# Designing a minibinder against an MmcQ/YjbR family protein

How does a small helical protein hold on to a surface that mixes aromatic rings with positive charges? The rings call for nonpolar cover, while charged groups lose favorable contact with water when buried and need partners in return. This site, on an MmcQ/YjbR family DNA-binding protein from Rhizobiaceae, poses both problems at once. All structures and effects described here come from computation, not from experiment.

Target sequence: MRTEDLEKRALGLPGAVESAHFGKRDFRVGNRIFMSLPEAGRAVVKFTPDQQKLFLETEPGVCAAVPGGWGLKGWTSVYFADADEDIIGHVMDTAWRNVAPKTLIKTTAGD

Starting binder, 82 residues: QPKKISEEALDAFEDQIVEAFEQKVEEEMKENPNISEEEIEELGREAFERIVEENGYTPDSFDKEDSDEFIEEFAMLYMMSR

Backbone model:
């Protein structure tokens, strides 16, 4: 999956906007980051620990915990270059739902 | 009850907090190049509190879970972006 395809999918999520801090791009909803791009070929998202455990077990070639204590809190590296687009879509949807405003989630789910 | 950080308040302060945090971490790393994640987050907490107070709020008026998540987020991004 190319970086431009990743960006297009991220910006297709409801309320998603692109921003940057520290010279690196990130993607936000409700001004909360759901995905960052610290380097080429690697994204970072935050999962709950239970979500992270599931993705690490099912997608070990795509997802890896960030080193140290941040990884223990659910911060997860996503190696998207050789990953299936459906897997990356699942990763983004999960991360987006974790931070999206509740009103936006309800509208998307069809109140 | 403590207020949840609103998107508008967070937008107004975020750049100031991030700038203050970056400066504090850079100064600290001159003396402590092996700074820990916990120390980085503490510097983030200090930056948050200073800027919030300078803008006329008390840090206790914000939901602690929301401010903790906000600080963790930009602390992690700073270290991953170096």
């Amino acid at each position: 999956m190319r970086t431009e395809d990743l960006e297009k999918r991220a910006l297709g999520l409801p309320g998603a906007v692109e921003s940057a801090h520290f010279g690196k791009r990130d993607f936000r909803v409700g001004n909360r980051i759901f995905m960052s791009l610290p380097e080429a070929g690697r994204a970072v998202v935050k999962f709950t620990p239970d979500q992270q455990k599931l993705f690490l077990e099912t997608e070990p070639g795509v997802c890896a915990a960030v080193p140290g204590g941040w990884g223990l809190k659910g911060w997860t590296s996503v190696y998207f270059a050789d990953a299936d687009e459906d897997i990356i879509g699942h990763v983004m949807d999960t991360a987006w739902r974790n931070v999206a405003p509740k009103t936006l989630i309800k509208t998307t789910a069809g109140d | 009850q403590p207020k949840k950080i609103s998107e508008e308040a967070l937008d107004a302060f975020e750049d100031q907090i991030v700038e203050a945090f970056e400066q504090k971490v850079e100064e600290e790393m001159k003396e402590n190049p092996n700074i820990s994640e916990e120390e980085i987050e503490e510097l983030g907490r200090e930056a948050f509190e200073r800027i919030v107070e300078e803008n006329g709020y008390t840090p206790d008026s914000f939901d602690k879970e929301d401010s903790d998540e906000f600080i963790e987020e930009f602390a992690m991004l700073y270290m991953m972006s170096r």

The target presents H21, F22, W70 and W75 among basic residues such as R28, R32, K46 and K73. Three binder helices face them. Every replacement is in the binder, and each mutant is compared with the template, the best design up to that point.

## Mutant 1

Replacing E with K at position 7 and M with F at position 76 is predicted to boost binding. In helix 1, K7 gains a backbone hydrogen bond with target R32. In helix 3, F76 keeps methionine's contacts with target V44, W70 and W75 and adds V66, which binder M80 gives up. A ring plausibly fills this nonpolar patch better, though either replacement could be responsible. Both enter the template.

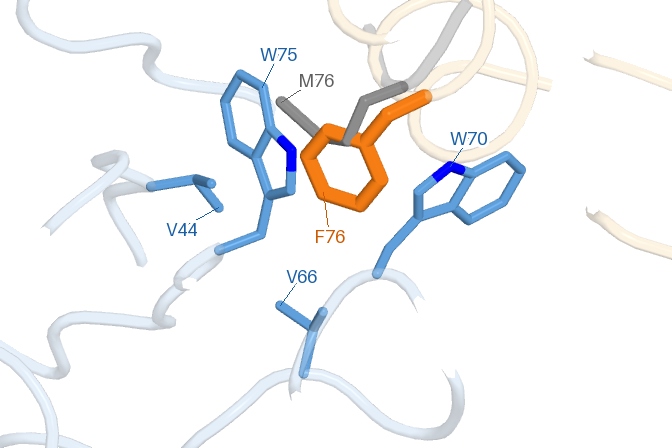
M to F at position 76 beside target V44, V66, W70 and W75, with the old side chain gray, the new one orange and target residues blue. In every panel, a dashed line is a polar contact in that particular model; the text counts only contacts that most of the models share.

## Mutant 2

Together, E to R at position 41, F to P at 76 and Y to Q at 78 are predicted to diminish binding sharply. No reliable bound structure emerges, so the explanation rests on the old contacts. Arginine reverses a charge that paired with target K73, proline removes a well-packed ring and may distort helix 3, and glutamine offers target F22 less nonpolar surface. The template stands.

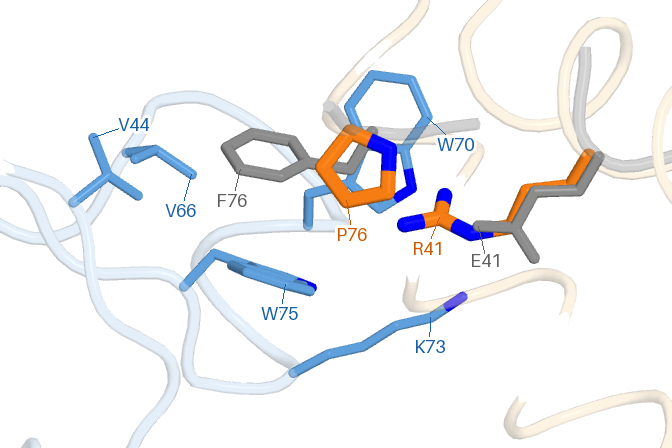
F to P at position 76 and E to R at 41, laid onto the earlier pose, with target V44, V66, W70, K73 and W75.

## Mutant 3

With E to D at position 37 and Y to W at 78, predicted binding diminishes. The shorter D37, in helix 2, still touches target W70 but loses glutamate's hydrogen bonds to the backbone of target G69 and W70. W78 rests against target F22, as tyrosine did. The lost reach may be the cost, and the pair is set aside.

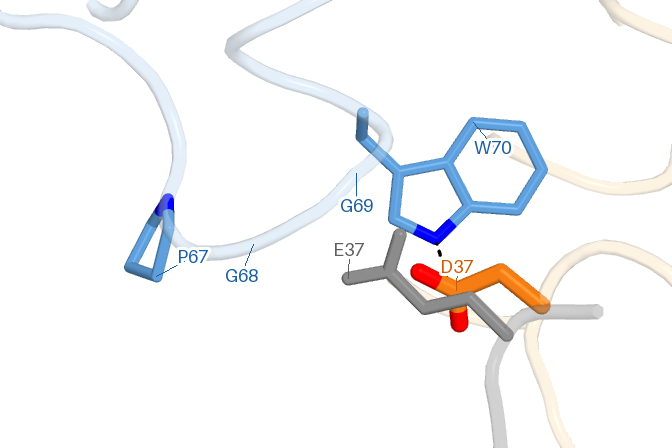
E to D at position 37 near target G69 and W70.

## Mutant 4

This mutant takes E to R at position 37, F to W at 76 and L to F at 77, and is predicted to diminish binding greatly. Its placement on the target is uncertain. Larger rings may crowd the spaces beside target W70 and F22, and arginine cannot accept the backbone hydrogen bonds that E37 did. None is kept.

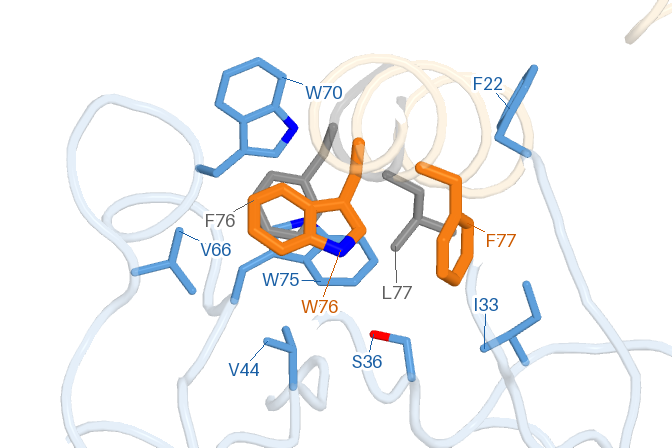
F to W at position 76 and L to F at 77, with target F22, I33, V44, W70 and W75.

## Mutant 5

Combining D to Y at position 11, E to K at 72 and L to I at 77 is predicted to diminish binding steeply. No trustworthy complex results. In the template, D11 forms a salt bridge with target R32, and E72 with target K46 and K73; losing both acids probably hurts. Isoleucine also reshapes the side chain facing target H21 and F22. The template is unchanged.

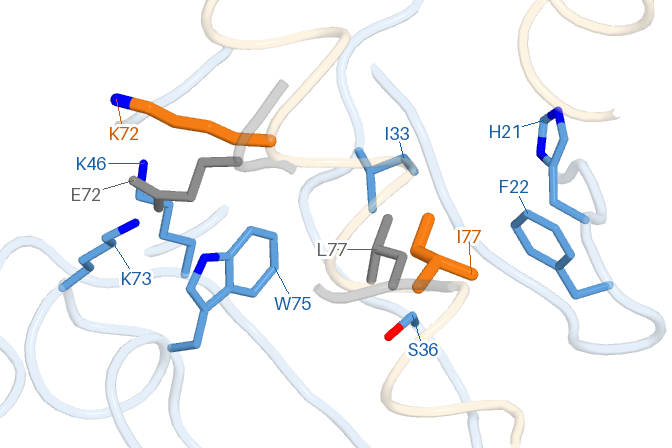
L to I at position 77 and E to K at 72, with target H21, F22, K46, K73 and W75.

## Mutant 6

A to V at position 20, paired with M to I at 79, is predicted to diminish binding. Position 20 makes no lasting contact, and I79 meets target W70 just as methionine did. The cost may be indirect, since binder E37 loses its hydrogen bonds to the target backbone. This mutant is dropped.

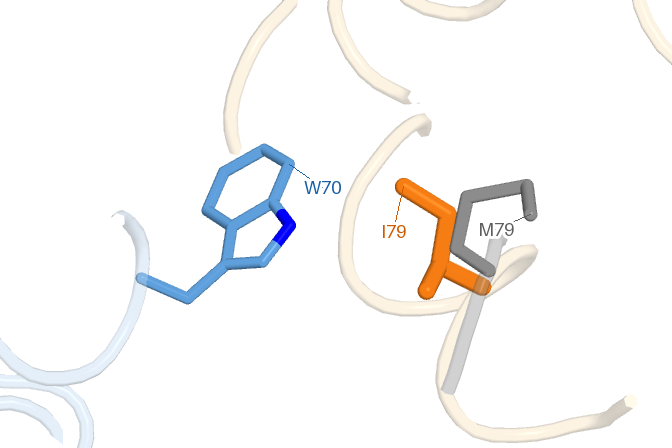
M to I at position 79 beside target W70.

## Mutant 7

A to V at position 20, E to N at 69 and A to V at 75 are together predicted to boost binding. V20 stays clear of the target, while N69 gains contact with target R32. Where alanine only grazed target W70, V75 sits against it, suggesting that two extra methyl groups close a gap. Binder K7 also hydrogen-bonds to the backbone of target G30. All three carry forward.

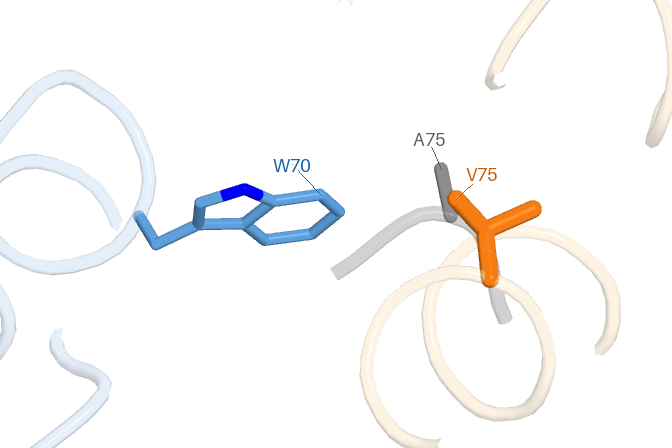
A to V at position 75 beside target W70.

## Mutant 8

Here Q to G at position 1 joins E to D at 37 and Y to W at 78, and predicted binding gets a boost. G1 has no target partner, D37 keeps a hydrogen bond to target W70 and adds packing, and W78 covers target F22.

The latter two replacements fared worse in mutant 3. In the present template, however, E37 no longer bonds to the target backbone, so shortening it may cost less. An effect of G1 cannot be excluded. This becomes the template.

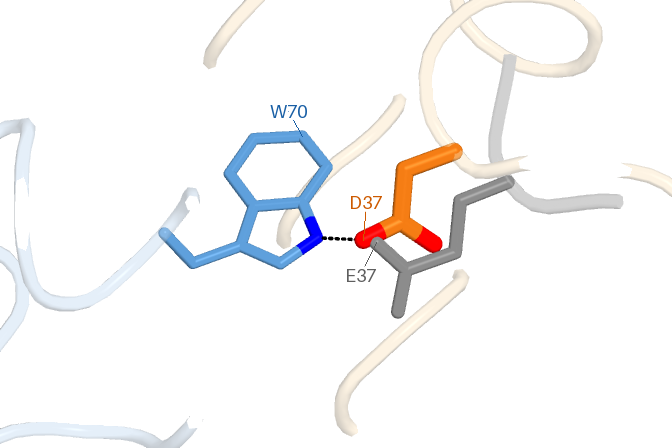
E to D at position 37 beside target W70.

## Mutant 9

Changing F to L at position 74 and M to I at 79 is predicted to boost binding. Phenylalanine scarcely reached target F22, whereas L74 nestles against it, so shape may matter more than size. I79 preserves contact with target W70. It also appeared in the weaker mutant 6, which points tentatively to L74 as the source of the gain. Both are retained.

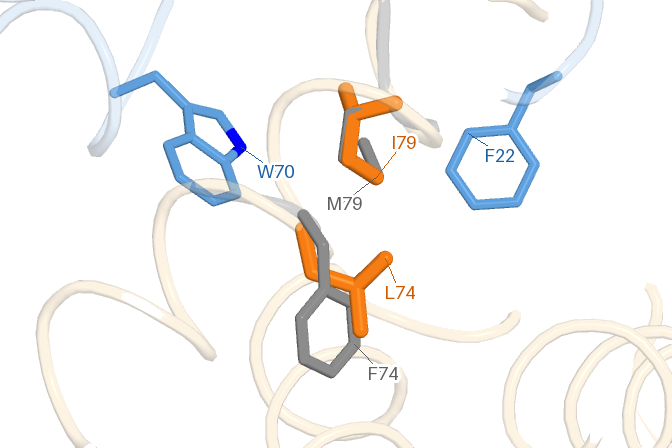
M to I at position 79 and F to L at 74, with target W70 and F22.

## Mutant 10

D to I at position 11, L to K at 77 and I to F at 79 are predicted to diminish binding markedly. I11 cannot keep aspartate's hydrogen bond to target N31. K77 gains a salt bridge with target D26, but gives up leucine's contacts with target H21 and I33 and brings positive charge near target R28. F79 still touches target W70. The new salt bridge apparently cannot repay these losses, and the template stays.

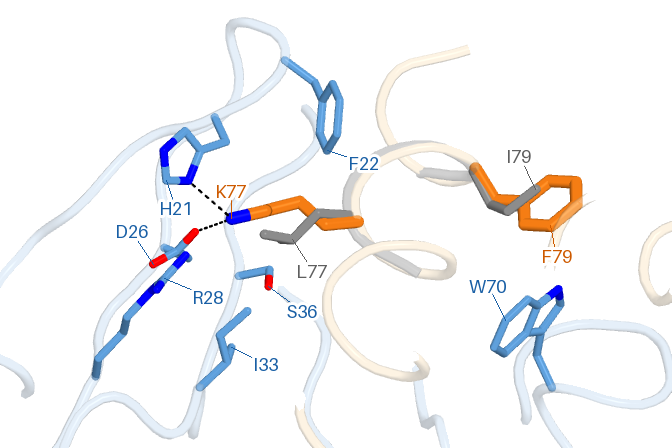
L to K at position 77 and I to F at 79, with target H21, F22, D26, R28, I33 and W70.

## Mutant 11

On its own, A to V at position 9 is predicted to boost binding. Neither residue makes steady contact from this spot in helix 1, so the contacts do not explain the gain. V9 joins the template.

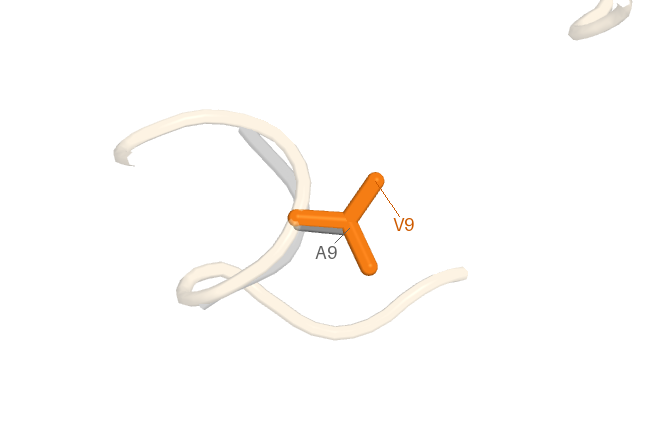
A to V at position 9, with no target residue close enough to draw.

## Mutant 12

When E goes to R at both positions 14 and 73, the prediction is greatly diminished binding. Binder E14 formed a salt bridge with target R28, and binder E73 with target R32. Both bridges vanish, and R14 now sits near the like charge of target R28. Backbone hydrogen bonds to target N31 and I33 seem a poor substitute. The glutamates remain.

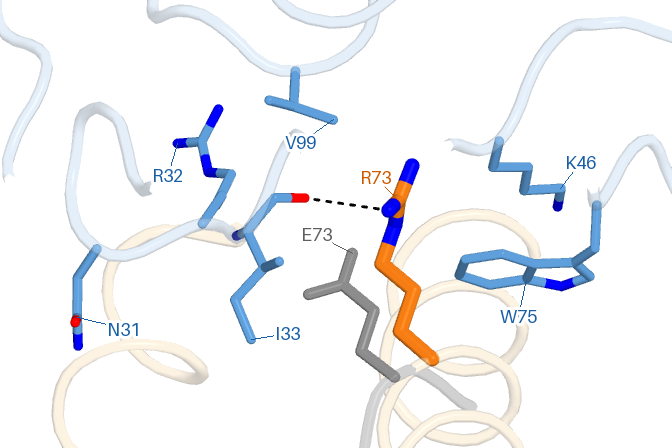
E to R at position 73, with target R32, I33, K46 and W75.

## Mutant 13

E to M at position 73 with L to E at 77 is predicted to diminish binding severely. The binder shifts on the target. M73 retains only target W75, losing the salt bridge to target R32 and the hydrogen bond to target I33. E77 keeps none of leucine's contacts. Swapping polar and nonpolar character probably mismatches both sites, and neither replacement is adopted.

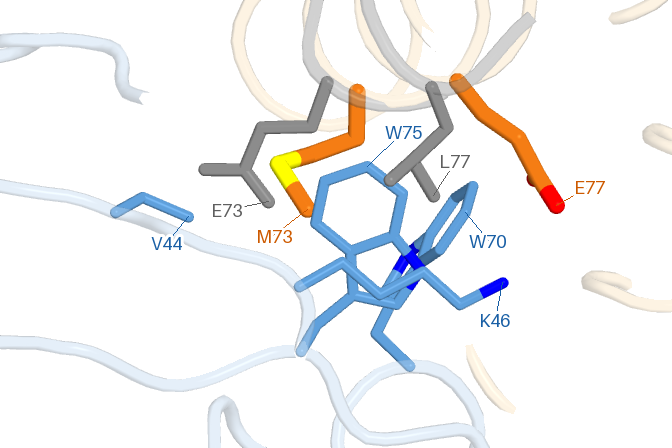
L to E at position 77 and E to M at 73, with the old binder laid onto the new pose, near target V44, K46, W70 and W75.

## Mutant 14

M to Q at position 80 is predicted to leave binding about the same. Glutamine keeps contact with target P38, reaches target V44 and hydrogen-bonds to target S36. The new bond may merely offset the cost of stripping water from the amide. The template keeps M80.

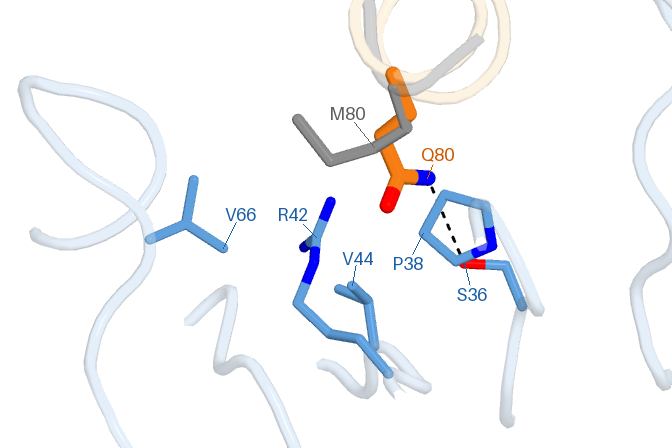
M to Q at position 80, with target S36, P38 and V44.

## Mutant 15

Taking K to G at position 7 and F to Y at 76 is predicted to diminish binding. G7 loses lysine's contacts with target G30 and R32, and glycine tends to loosen a helix. Y76 gains a hydrogen bond to target S36 but leaves target V66. Either could account for the decline, and K7 and F76 stay.

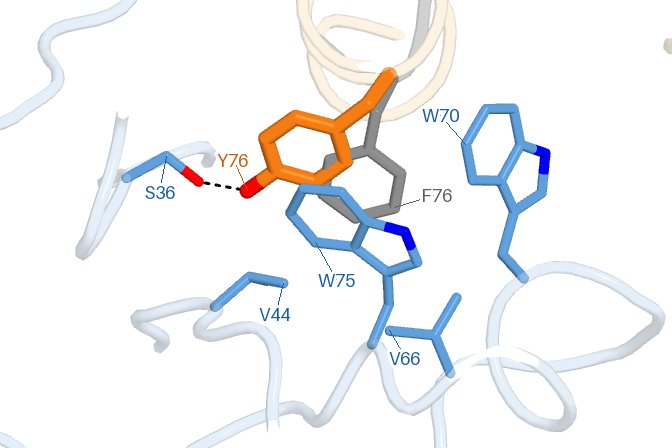
F to Y at position 76, with target S36, V44, V66, W70 and W75.

## Mutant 16

For E to W at position 14, L to Q at 74 and W to M at 78, predicted binding diminishes substantially. W14 touches target I33 but forfeits glutamate's polar bonds to target H21, R28 and N31. Q74 hardly reaches target F22, although M78 still does. Both the polar network and the nonpolar cover appear to suffer, so the template holds.

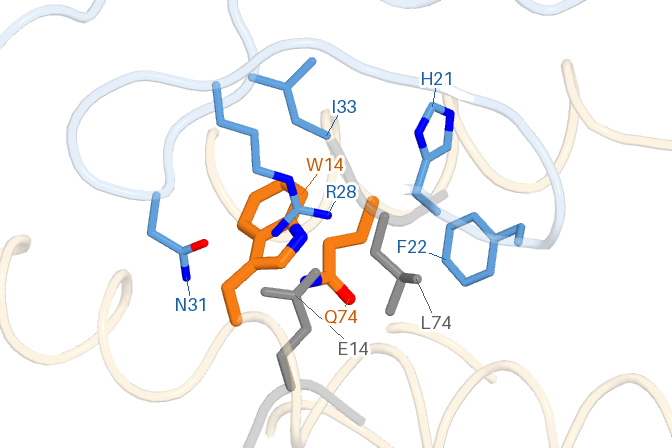
E to W at position 14 and L to Q at 74, with target H21, F22, R28, N31 and I33.

## Mutant 17

K to E at position 7 alongside E to M at 14 is predicted to diminish binding by a wide margin. E7 loses the hydrogen bond to target G30, and M14 only brushes target H21, R28 and N31. Arginine, tryptophan and methionine at position 14 all accompany large losses, suggesting a need for the carboxylate, though none is tested alone. The mutant is discarded.

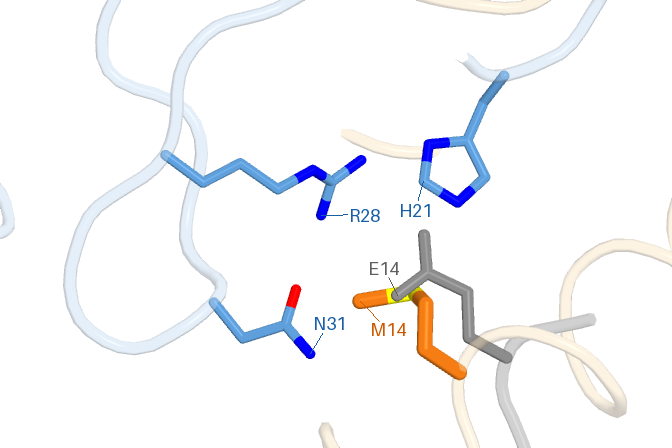
E to M at position 14, with target H21, R28 and N31.

## Mutant 18

N to D at position 69 and S to Y at 81 are predicted to diminish binding. D69 adds a salt bridge with target R32. Y81 reaches much farther than serine, lying against target F22, K24, S36, L37 and P38 and hydrogen-bonding to the backbone of target R25 and L37. These gains do not explain the decline, a reminder that added contacts can mislead. The template is retained.

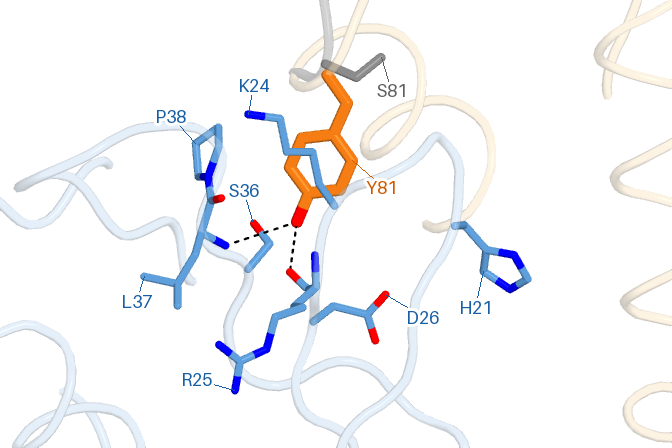
S to Y at position 81, with target K24, R25, S36, L37 and P38.

## The resulting design

Mutant 11 is the best overall, combining the replacements of mutants 1, 7, 8, 9 and 11. It is predicted to bind far better than the starting design, and its interface is modelled with confidence.

Final binder: GPKKISKEVLDAFEDQIVEVFEQKVEEEMKENPNISDEEIEELGREAFERIVEENGYTPDSFDKEDSDNFIEELVFLWIMSR

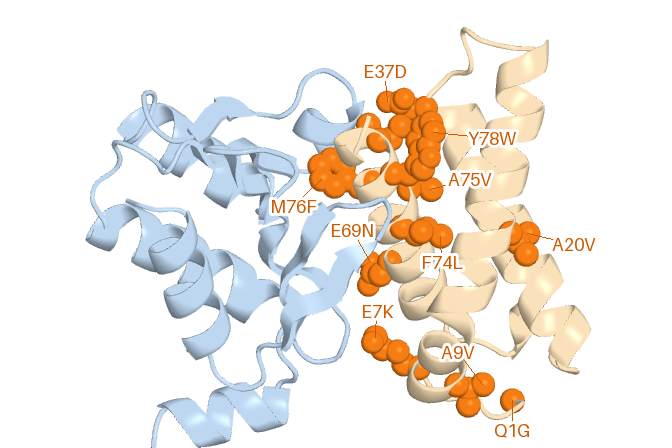
The final complex, with the target pale blue, the binder pale orange and side chains that differ from the start as orange spheres.

## What this target wants

The predictions favor close nonpolar cover on two patches. Binder V18, F21, L74, L77 and W78 surround target F22. Binder F76 sits among target V44, V66, W70 and W75, while binder V75 and I79 help cover target W70.

Around these patches, they favor acids facing the target's bases: binder E14 with R28, E73 with R32, E72 with K46 and E41 with K73. Hydrogen bonds complete the interface, from binder K7, D11 and D37 to target G30, N31 and W70, respectively. Position 80 accepts methionine or glutamine.

The predictions argue against reversing or removing those paired acids, placing a charge at position 77, or putting proline or a larger ring at 76. Most of this evidence comes from combined replacements, so it supports the overall pattern more firmly than any single choice.